A tryptophan on a β-strand, with a valine and a leucine nearby and lysine-rich loops around it, marks the site considered here on a type IV restriction endonuclease Mrr domain-containing protein. The binder is a helical miniprotein of 91 residues. All structures and outcomes below are computed predictions, and none comes from an assay.

Target sequence: MSFTFRHSAGFGKRIEYYIIGLMLKEGLDCYVPLVDDDGIDCVIRQDNGHFIEVQIKARSNDVKMGDAALFAALEHEKRENYFFVFYSERLQKKWIMSSEEFLKECVTNKAGKNSGKRSIWFNGCKTDENGEKKEYPKDKFNKYLADDFSRFKNIN

Starting binder: MELDEDPEDVADLYLTIADIQVEDGYSPEEAVEMLLEGAKNPGSELGLVLKAIREGDENAEKAAEVLKLLAKYLREAGYDEIVEEFERRLQ

Predicted structure:
Amino acid sequence: MSFTFRHSAGFGKRIEYYIIGLMLKEGLDCYVPLVDDDGIDCVIRQDNGHFIEVQIKARSNDVKMGDAALFAALEHEKRENYFFVFYSERLQKKWIMSSEEFLKECVTNKAGKNSGKRSIWFNGCKTDENGEKKEYPKDKFNKYLADDFSRFKNIN
Amino acid sequence: MELDEDPEDVADLYLTIADIQVEDGYSPEEAVEMLLEGAKNPGSELGLVLKAIREGDENAEKAAEVLKLLAKYLREAGYDEIVEEFERRLQ
Repeated sequence: MSFTFRHSAGFGKRIEYYIIGLMLKEGLDCYVPLVDDDGIDCVIRQDNGHFIEVQIKARSNDVKMGDAALFAALEHEKRENYFFVFYSERLQKKWIMSSEEFLKECVTNKAGKNSGKRSIWFNGCKTDENGEKKEYPKDKFNKYLADDFSRFKNIN
Repeated sequence: MELDEDPEDVADLYLTIADIQVEDGYSPEEAVEMLLEGAKNPGSELGLVLKAIREGDENAEKAAEVLKLLAKYLREAGYDEIVEEFERRLQ
């Protein structure tokens, strides 16, 4: 018997609101689309009057060990003025990438039903000196790690 | 026991992992070692598949389908050496 208070689909929306809330607390001008079918979770009006589009992707604390920041089978093609915020709840880490940066760093599926879709895996997993499994941010993506959203204020 | 996912979805997950390993430059031997080490992680789908096959429980048929699909998908992606190494390690 399983006892579930929340669905996995609801997790994503709750995290979107959480991340947007953080952006608002930092003083960003955020706008949420009424219809979320174009890969946009919010739009940010920057200080220079330009707009950027943001998609937020999150992995819950409940994902299996090793998968804390694995984002698989995303549909994406190059879009100007477009950013991803990737969030790992278990690692408490965020990675911010432009569309171009994501396409440079992602791996494209070569076969199967997900052929042509994009994947990225921000974390590793090692056994520590005590025999315990530990997840860690991969060094190759450290330049995308973000403690705040200041990048969205001054993109020029 | 908690092999609840569609065999095709499990196979696609591990194909995605293989794509990432190859892009990162790992040899077939390294890739398979990493898959088997990950299979030791709690809740690993591959771990559950291998356990079901080894023990022959009620999930064994589903687990065999996962492995069949994974081998098929890996070969379709051009990863024949990964398949060969994986099969060698499971003997």

In the starting model, the binder's first helix lays Ile17 and Ile20 against that tryptophan, the target's Trp121. Binder residues Asp9, Asp24, Glu37 and Glu45 form salt bridges with the target's Lys113, Lys140, Lys133 and Lys64, respectively. Every change is made in the binder, and each mutant is compared with the parent, the best design up to that point.

The Ile20Val mutant scores below the parent. Ile20, in helix 1, rests on the target's Val107 and Trp121, whereas the mutant cannot be placed on the target with confidence. Valine is one carbon shorter and may fill this nonpolar patch less well.

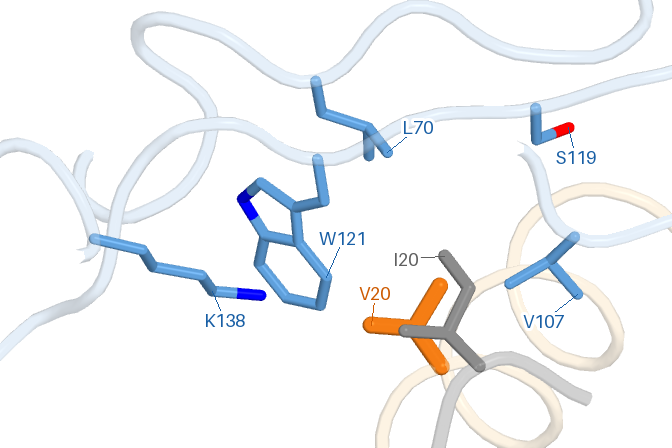
Ile20Val beside the target's Val107 and Trp121, with the old side chain in gray, the new one in orange and target residues in blue. Here and below, any dashes link polar atoms that lie close in one sampled model; the text goes by what most predictions agree on, which may be fewer bonds.

Thr16Tyr is predicted to be severely damaging. The small hydroxyl-bearing threonine in helix 1 hydrogen-bonds to the target's Asn109, and with tyrosine no reliable binding mode emerges. The ring is probably too bulky here, and its hydroxyl lies much farther from the helix.

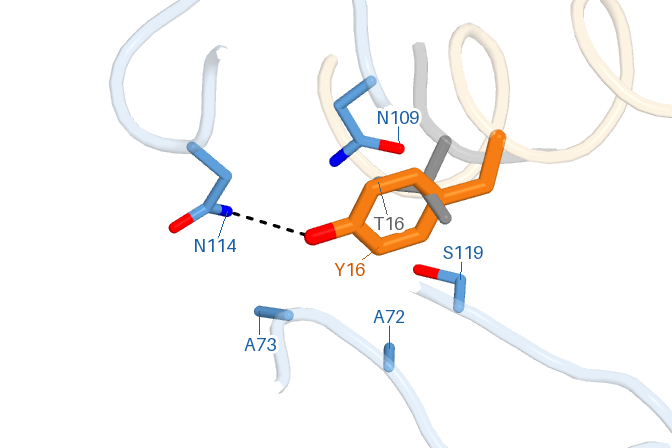
Thr16Tyr near the target's Ala72, Asn109 and Ser119.

Together, Asp19Ser and Ile20Tyr are computed to be unfavorable. In the parent, Asp19 hydrogen-bonds to the backbone of the target's Lys110, next to the nonpolar contact made by Ile20. The mutant's position is uncertain. Serine may be too short or tyrosine too large, but their effects cannot be separated.

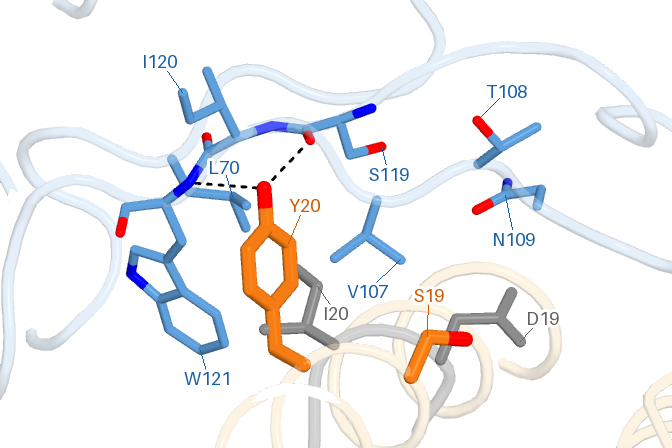
Asp19Ser and Ile20Tyr facing the target's Val107, Thr108, Asn109 and Trp121.

Leu13Phe is predicted to be tolerated. The helix 1 leucine only grazes the target's Lys64 and Leu70, while phenylalanine settles against Leu70. The added contact brings no evident gain, so the starting design remains the parent.

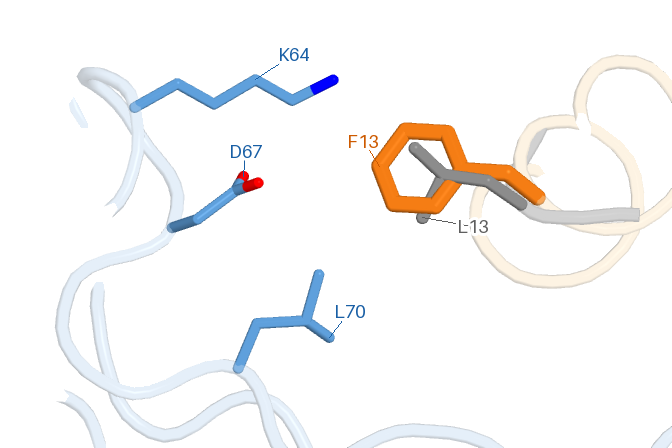
Leu13Phe with the target's Lys64, Asp67 and Leu70.

With Leu15Met, the design is expected to be a much stronger binder. Both side chains reach from helix 1 to the target's Ala111, so the contacts do not explain the gain. Unbranched, flexible methionine may simply fit the loop more easily. This mutant becomes the parent.

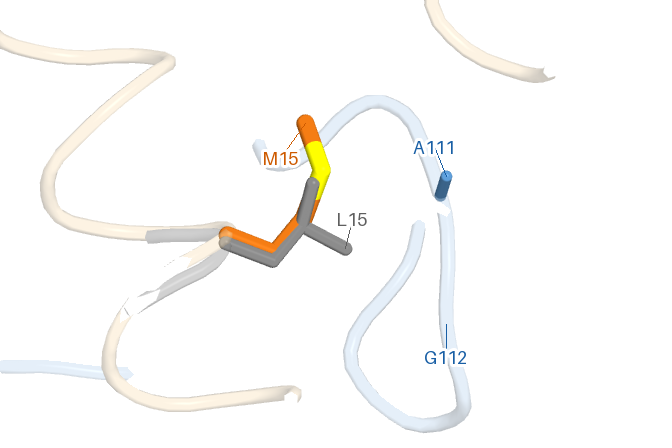
Leu15Met next to the target's Ala111 and Gly112.

Asp12Leu scores level with the new parent and is not kept. Asp12, in helix 1, lies against the target's Lys113 and hydrogen-bonds to its backbone. Leucine retains only the packing, which suggests that the negative charge is dispensable here.

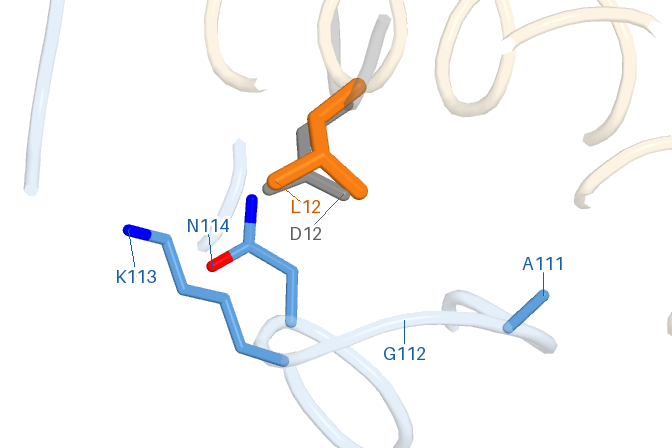
Asp12Leu beside the target loop from Ala111 to Asn114.

The double change Glu45Phe and Tyr79Phe is computed to be highly unfavorable. It removes the helix 3 carboxylate that pairs with the target's Lys64, along with the hydroxyl by which a binder loop hydrogen-bonds to the target's Lys110. No dependable complex is modelled, and either loss could be responsible.

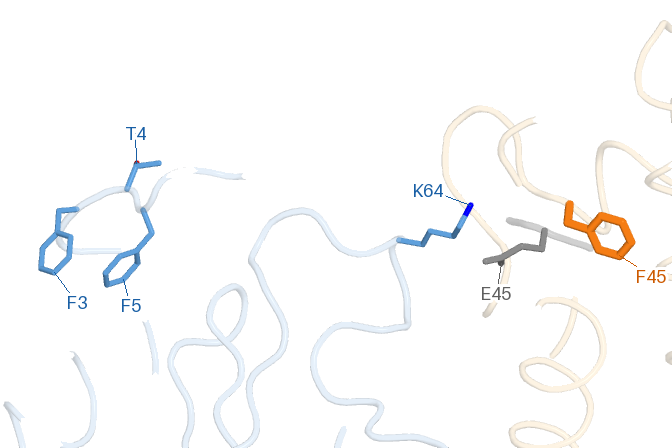
Glu45Phe near the target's Phe3, Phe5 and Lys64.

Asp24Gln scores far below the parent. From helix 1, Asp24 forms salt bridges with the target's Lys138 and Lys140, which glutamine merely brushes. A neutral amide can still form hydrogen bonds, but it cannot offset the positive charge of neighboring lysines, the likely reason for the drop.

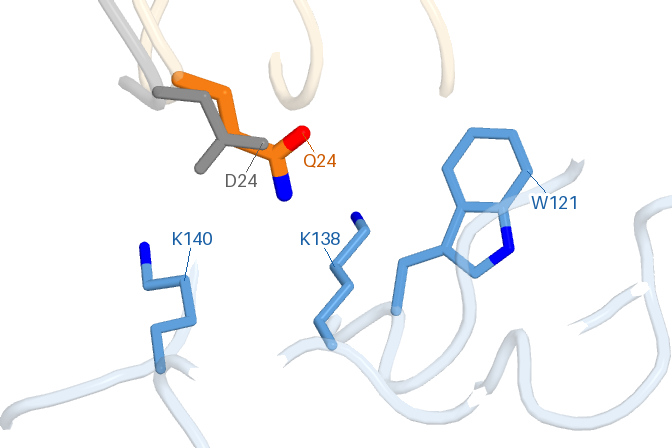
Asp24Gln with the target's Trp121, Lys138 and Lys140.

Glu5Phe is computed to be neutral and is set aside. Neither residue at this loop position holds a lasting contact with the target. Elsewhere, the binder's Glu37 loses its salt bridge to Lys133, and its Asn41 loses hydrogen bonds to Lys133 and the Met65 backbone. The level outcome hints that these links matter only modestly.

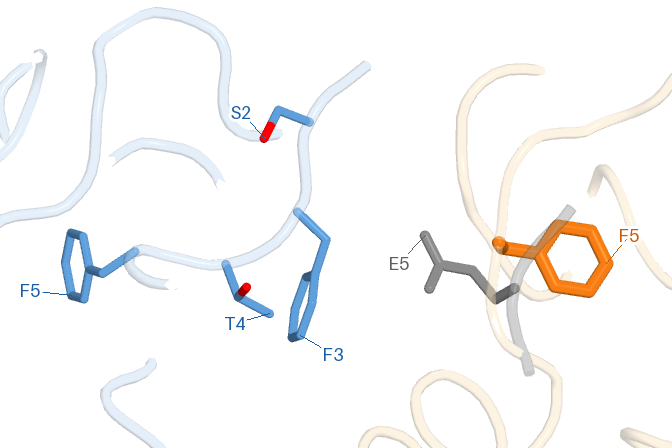
Glu5Phe and the target's Ser2, Phe3, Thr4 and Phe5.

Combining Asp12Asn with Ala31Val is predicted to be advantageous. Asparagine preserves the packing and backbone hydrogen bond at the target's Lys113 and also meets Gly112. Position 31, in helix 2, makes no sustained target contact as alanine or valine. The gain could come from a closer fit to the loop or from an effect within the binder, so neither change can take sole credit. Both pass into the parent.

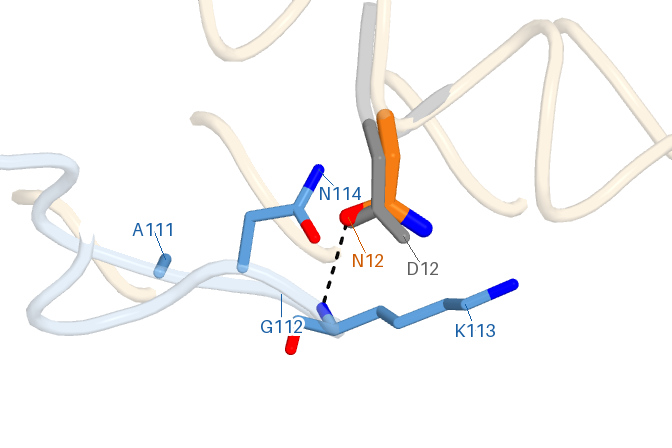
Asp12Asn beside the target's Gly112, Lys113 and Asn114.

Glu76Gln leaves the design scoring about the same. Charged or neutral, this helix 4 side chain only skims the target's Ala111 and Gly112, which offer no charged partner. The parent keeps its glutamate.

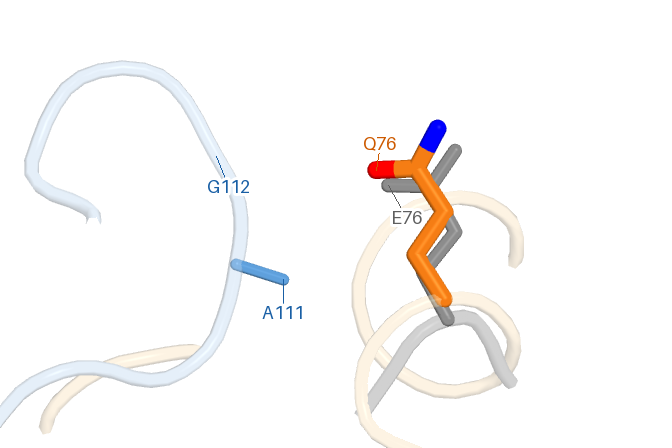
Glu76Gln near the target's Ala111 and Gly112.

Shortening a helix 1 side chain through Glu8Asp is predicted to be tolerated. Glutamate leans on the target's Lys113, and aspartate hardly reaches it. That contact appears to contribute little, and the parent stands.

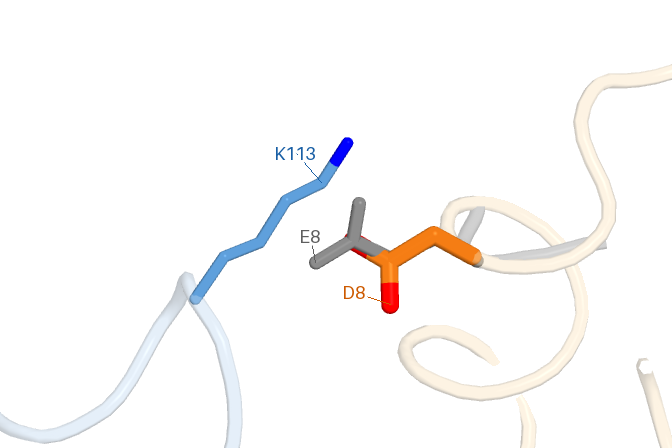
Glu8Asp and the target's Lys113.

The Asp19Gln mutant is expected to be a stronger binder than the parent. Glutamine keeps the packing and backbone hydrogen bond at the target's Lys110, adds a hydrogen bond to the Thr108 backbone, and lies along Val107 and Asn109. Its longer reach and an amide that both donates and accepts hydrogen bonds plausibly suit this exposed stretch of backbone. Meanwhile the binder's Ile17 gains contact with Leu70, and its Met15 lets go of Ala111. The change is carried forward.

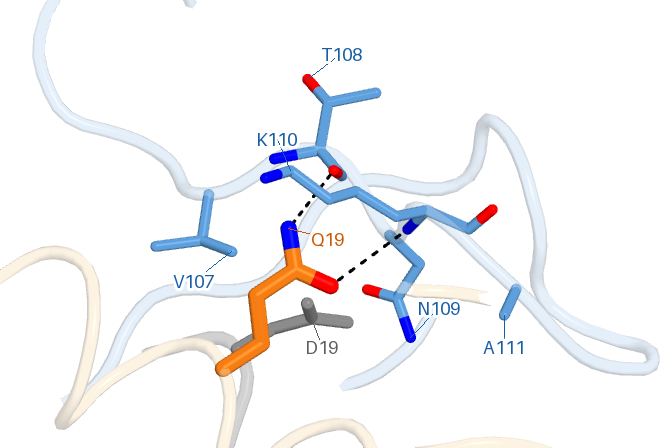
Asp19Gln along the target's Val107, Thr108, Asn109 and Lys110.

Made again in this parent, Ile20Val is computed to be unfavorable. Valine still reaches the target's Val107 and Trp121, but the binder's Ile17 loses its contact with Leu70. As before, the smaller side chain seems to support the nonpolar patch less well.

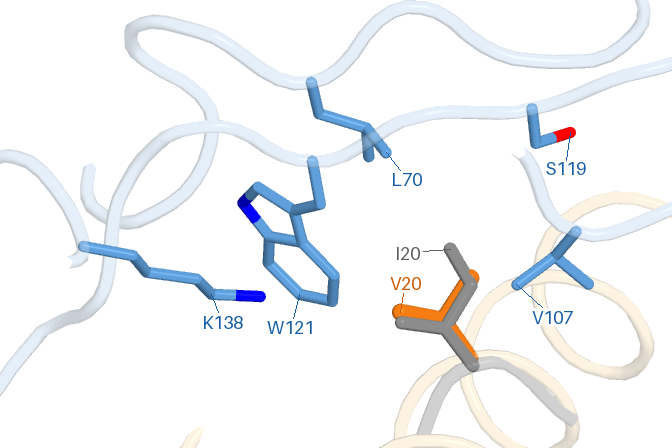
Ile20Val among the target's Leu70, Val107 and Trp121.

Lys51Arg scores on a par with the parent and is not adopted. It conserves the positive charge at a helix 3 position where neither side chain steadily engages the target.

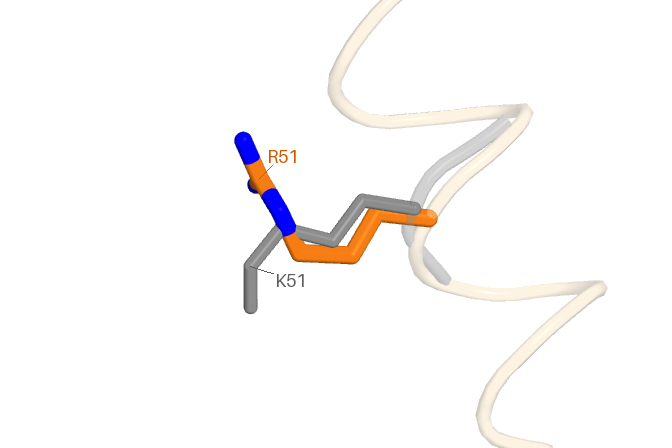
Lys51Arg, with no target residue close enough to be drawn.

Tyr79Val is predicted to be damaging. In this parent the loop tyrosine makes only glancing contact with the target's Lys110, and valine has no consistent partner. The binder's Asn12 also stops packing against Lys113, although its Met15 regains Ala111 and its Glu37 draws closer to Lys133. These mixed shifts do not clearly explain the result; the ring may help support the binder's own structure.

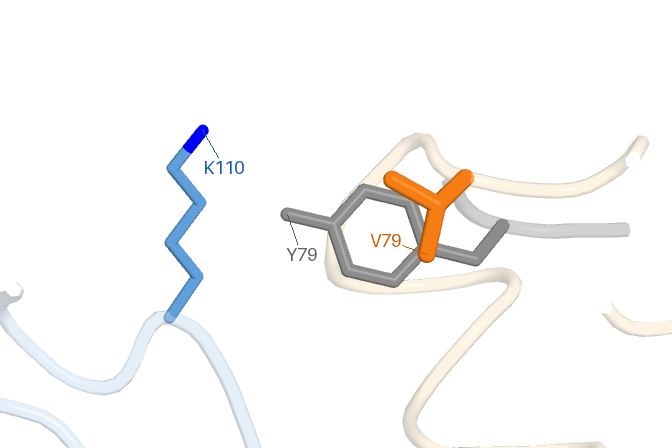
Tyr79Val near the target's Lys110.

Asp24Thr is expected to give a far weaker binder. Threonine cannot replace the salt bridges to the target's Lys138 and Lys140, and the mutant has no well-defined position on the target. Since a short neutral residue fares badly here, as the longer glutamine does, the missing charge is the simplest explanation.

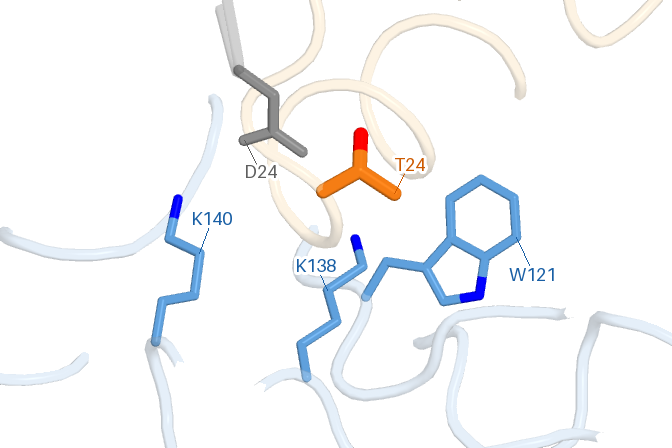
Asp24Thr laid onto the parent's pose, with the target's Trp121, Lys138 and Lys140.

The mutant carrying Glu23Lys and Asn41Asp scores below the parent. In helix 1, Glu23 rests on the target's Val107; lysine extends to Glu105 and Cys106 as well and hydrogen-bonds to the Lys104 backbone. In the binder's loop, Asp41 forms a salt bridge with the target's Lys133 but gives up asparagine's contacts with Met65. The whole binder shifts: its Glu8 gains a hydrogen bond to the Lys113 backbone and its Tyr73 meets Ala111, while Asn12 leaves Lys113 and Ile17 leaves Leu70. The new contacts apparently fail to offset those lost, though the cost cannot be assigned to either change alone.

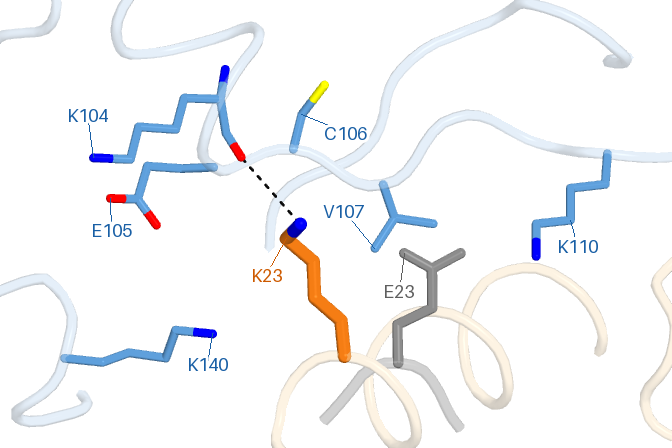
Glu23Lys beside the target's Lys104, Glu105, Cys106 and Val107.

The best design overall carries Asp12Asn, Leu15Met, Asp19Gln and Ala31Val. It scores far above the starting binder, and its interface is modelled with confidence.

Final binder: MELDEDPEDVANLYMTIAQIQVEDGYSPEEVVEMLLEGAKNPGSELGLVLKAIREGDENAEKAAEVLKLLAKYLREAGYDEIVEEFERRLQ

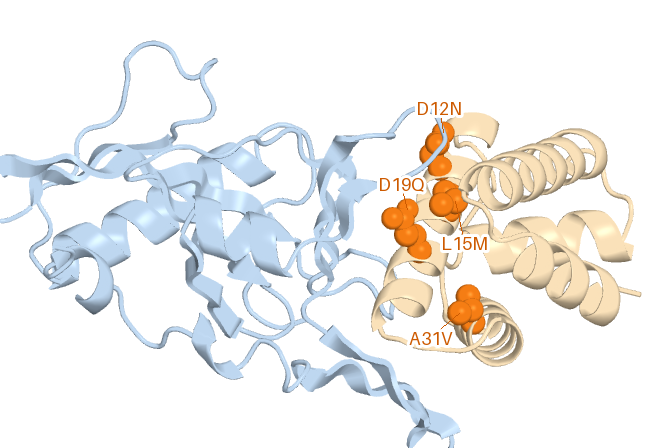
The final complex, with the target in pale blue, the binder in pale orange and the side chains that differ from the start as orange spheres.

For this target, the predictions favor a binder whose first helix carries most of the interface. Isoleucines at 17 and 20 cover the target's Leu70, Val107 and Trp121, and a carboxylate at 24 pairs with Lys138 and Lys140. Along the target's stretch from Thr108 to Lys113, the preferred residues are a small hydrogen-bonding threonine at 16, glutamine at 19 and methionine at 15, although methionine's advantage has no clear contact behind it. Asparagine at 12 is favored in company with valine at 31. At the margins, Glu23, Asn41, Glu45 and Tyr79 are best retained, with the caveat that only Tyr79 was changed on its own.

The predictions disfavor neutralizing position 24, placing a large ring at 16, and trimming 20 or 79 to valine. The substitutions tried at 5, 8, 13, 51 and 76 offer no computed advantage.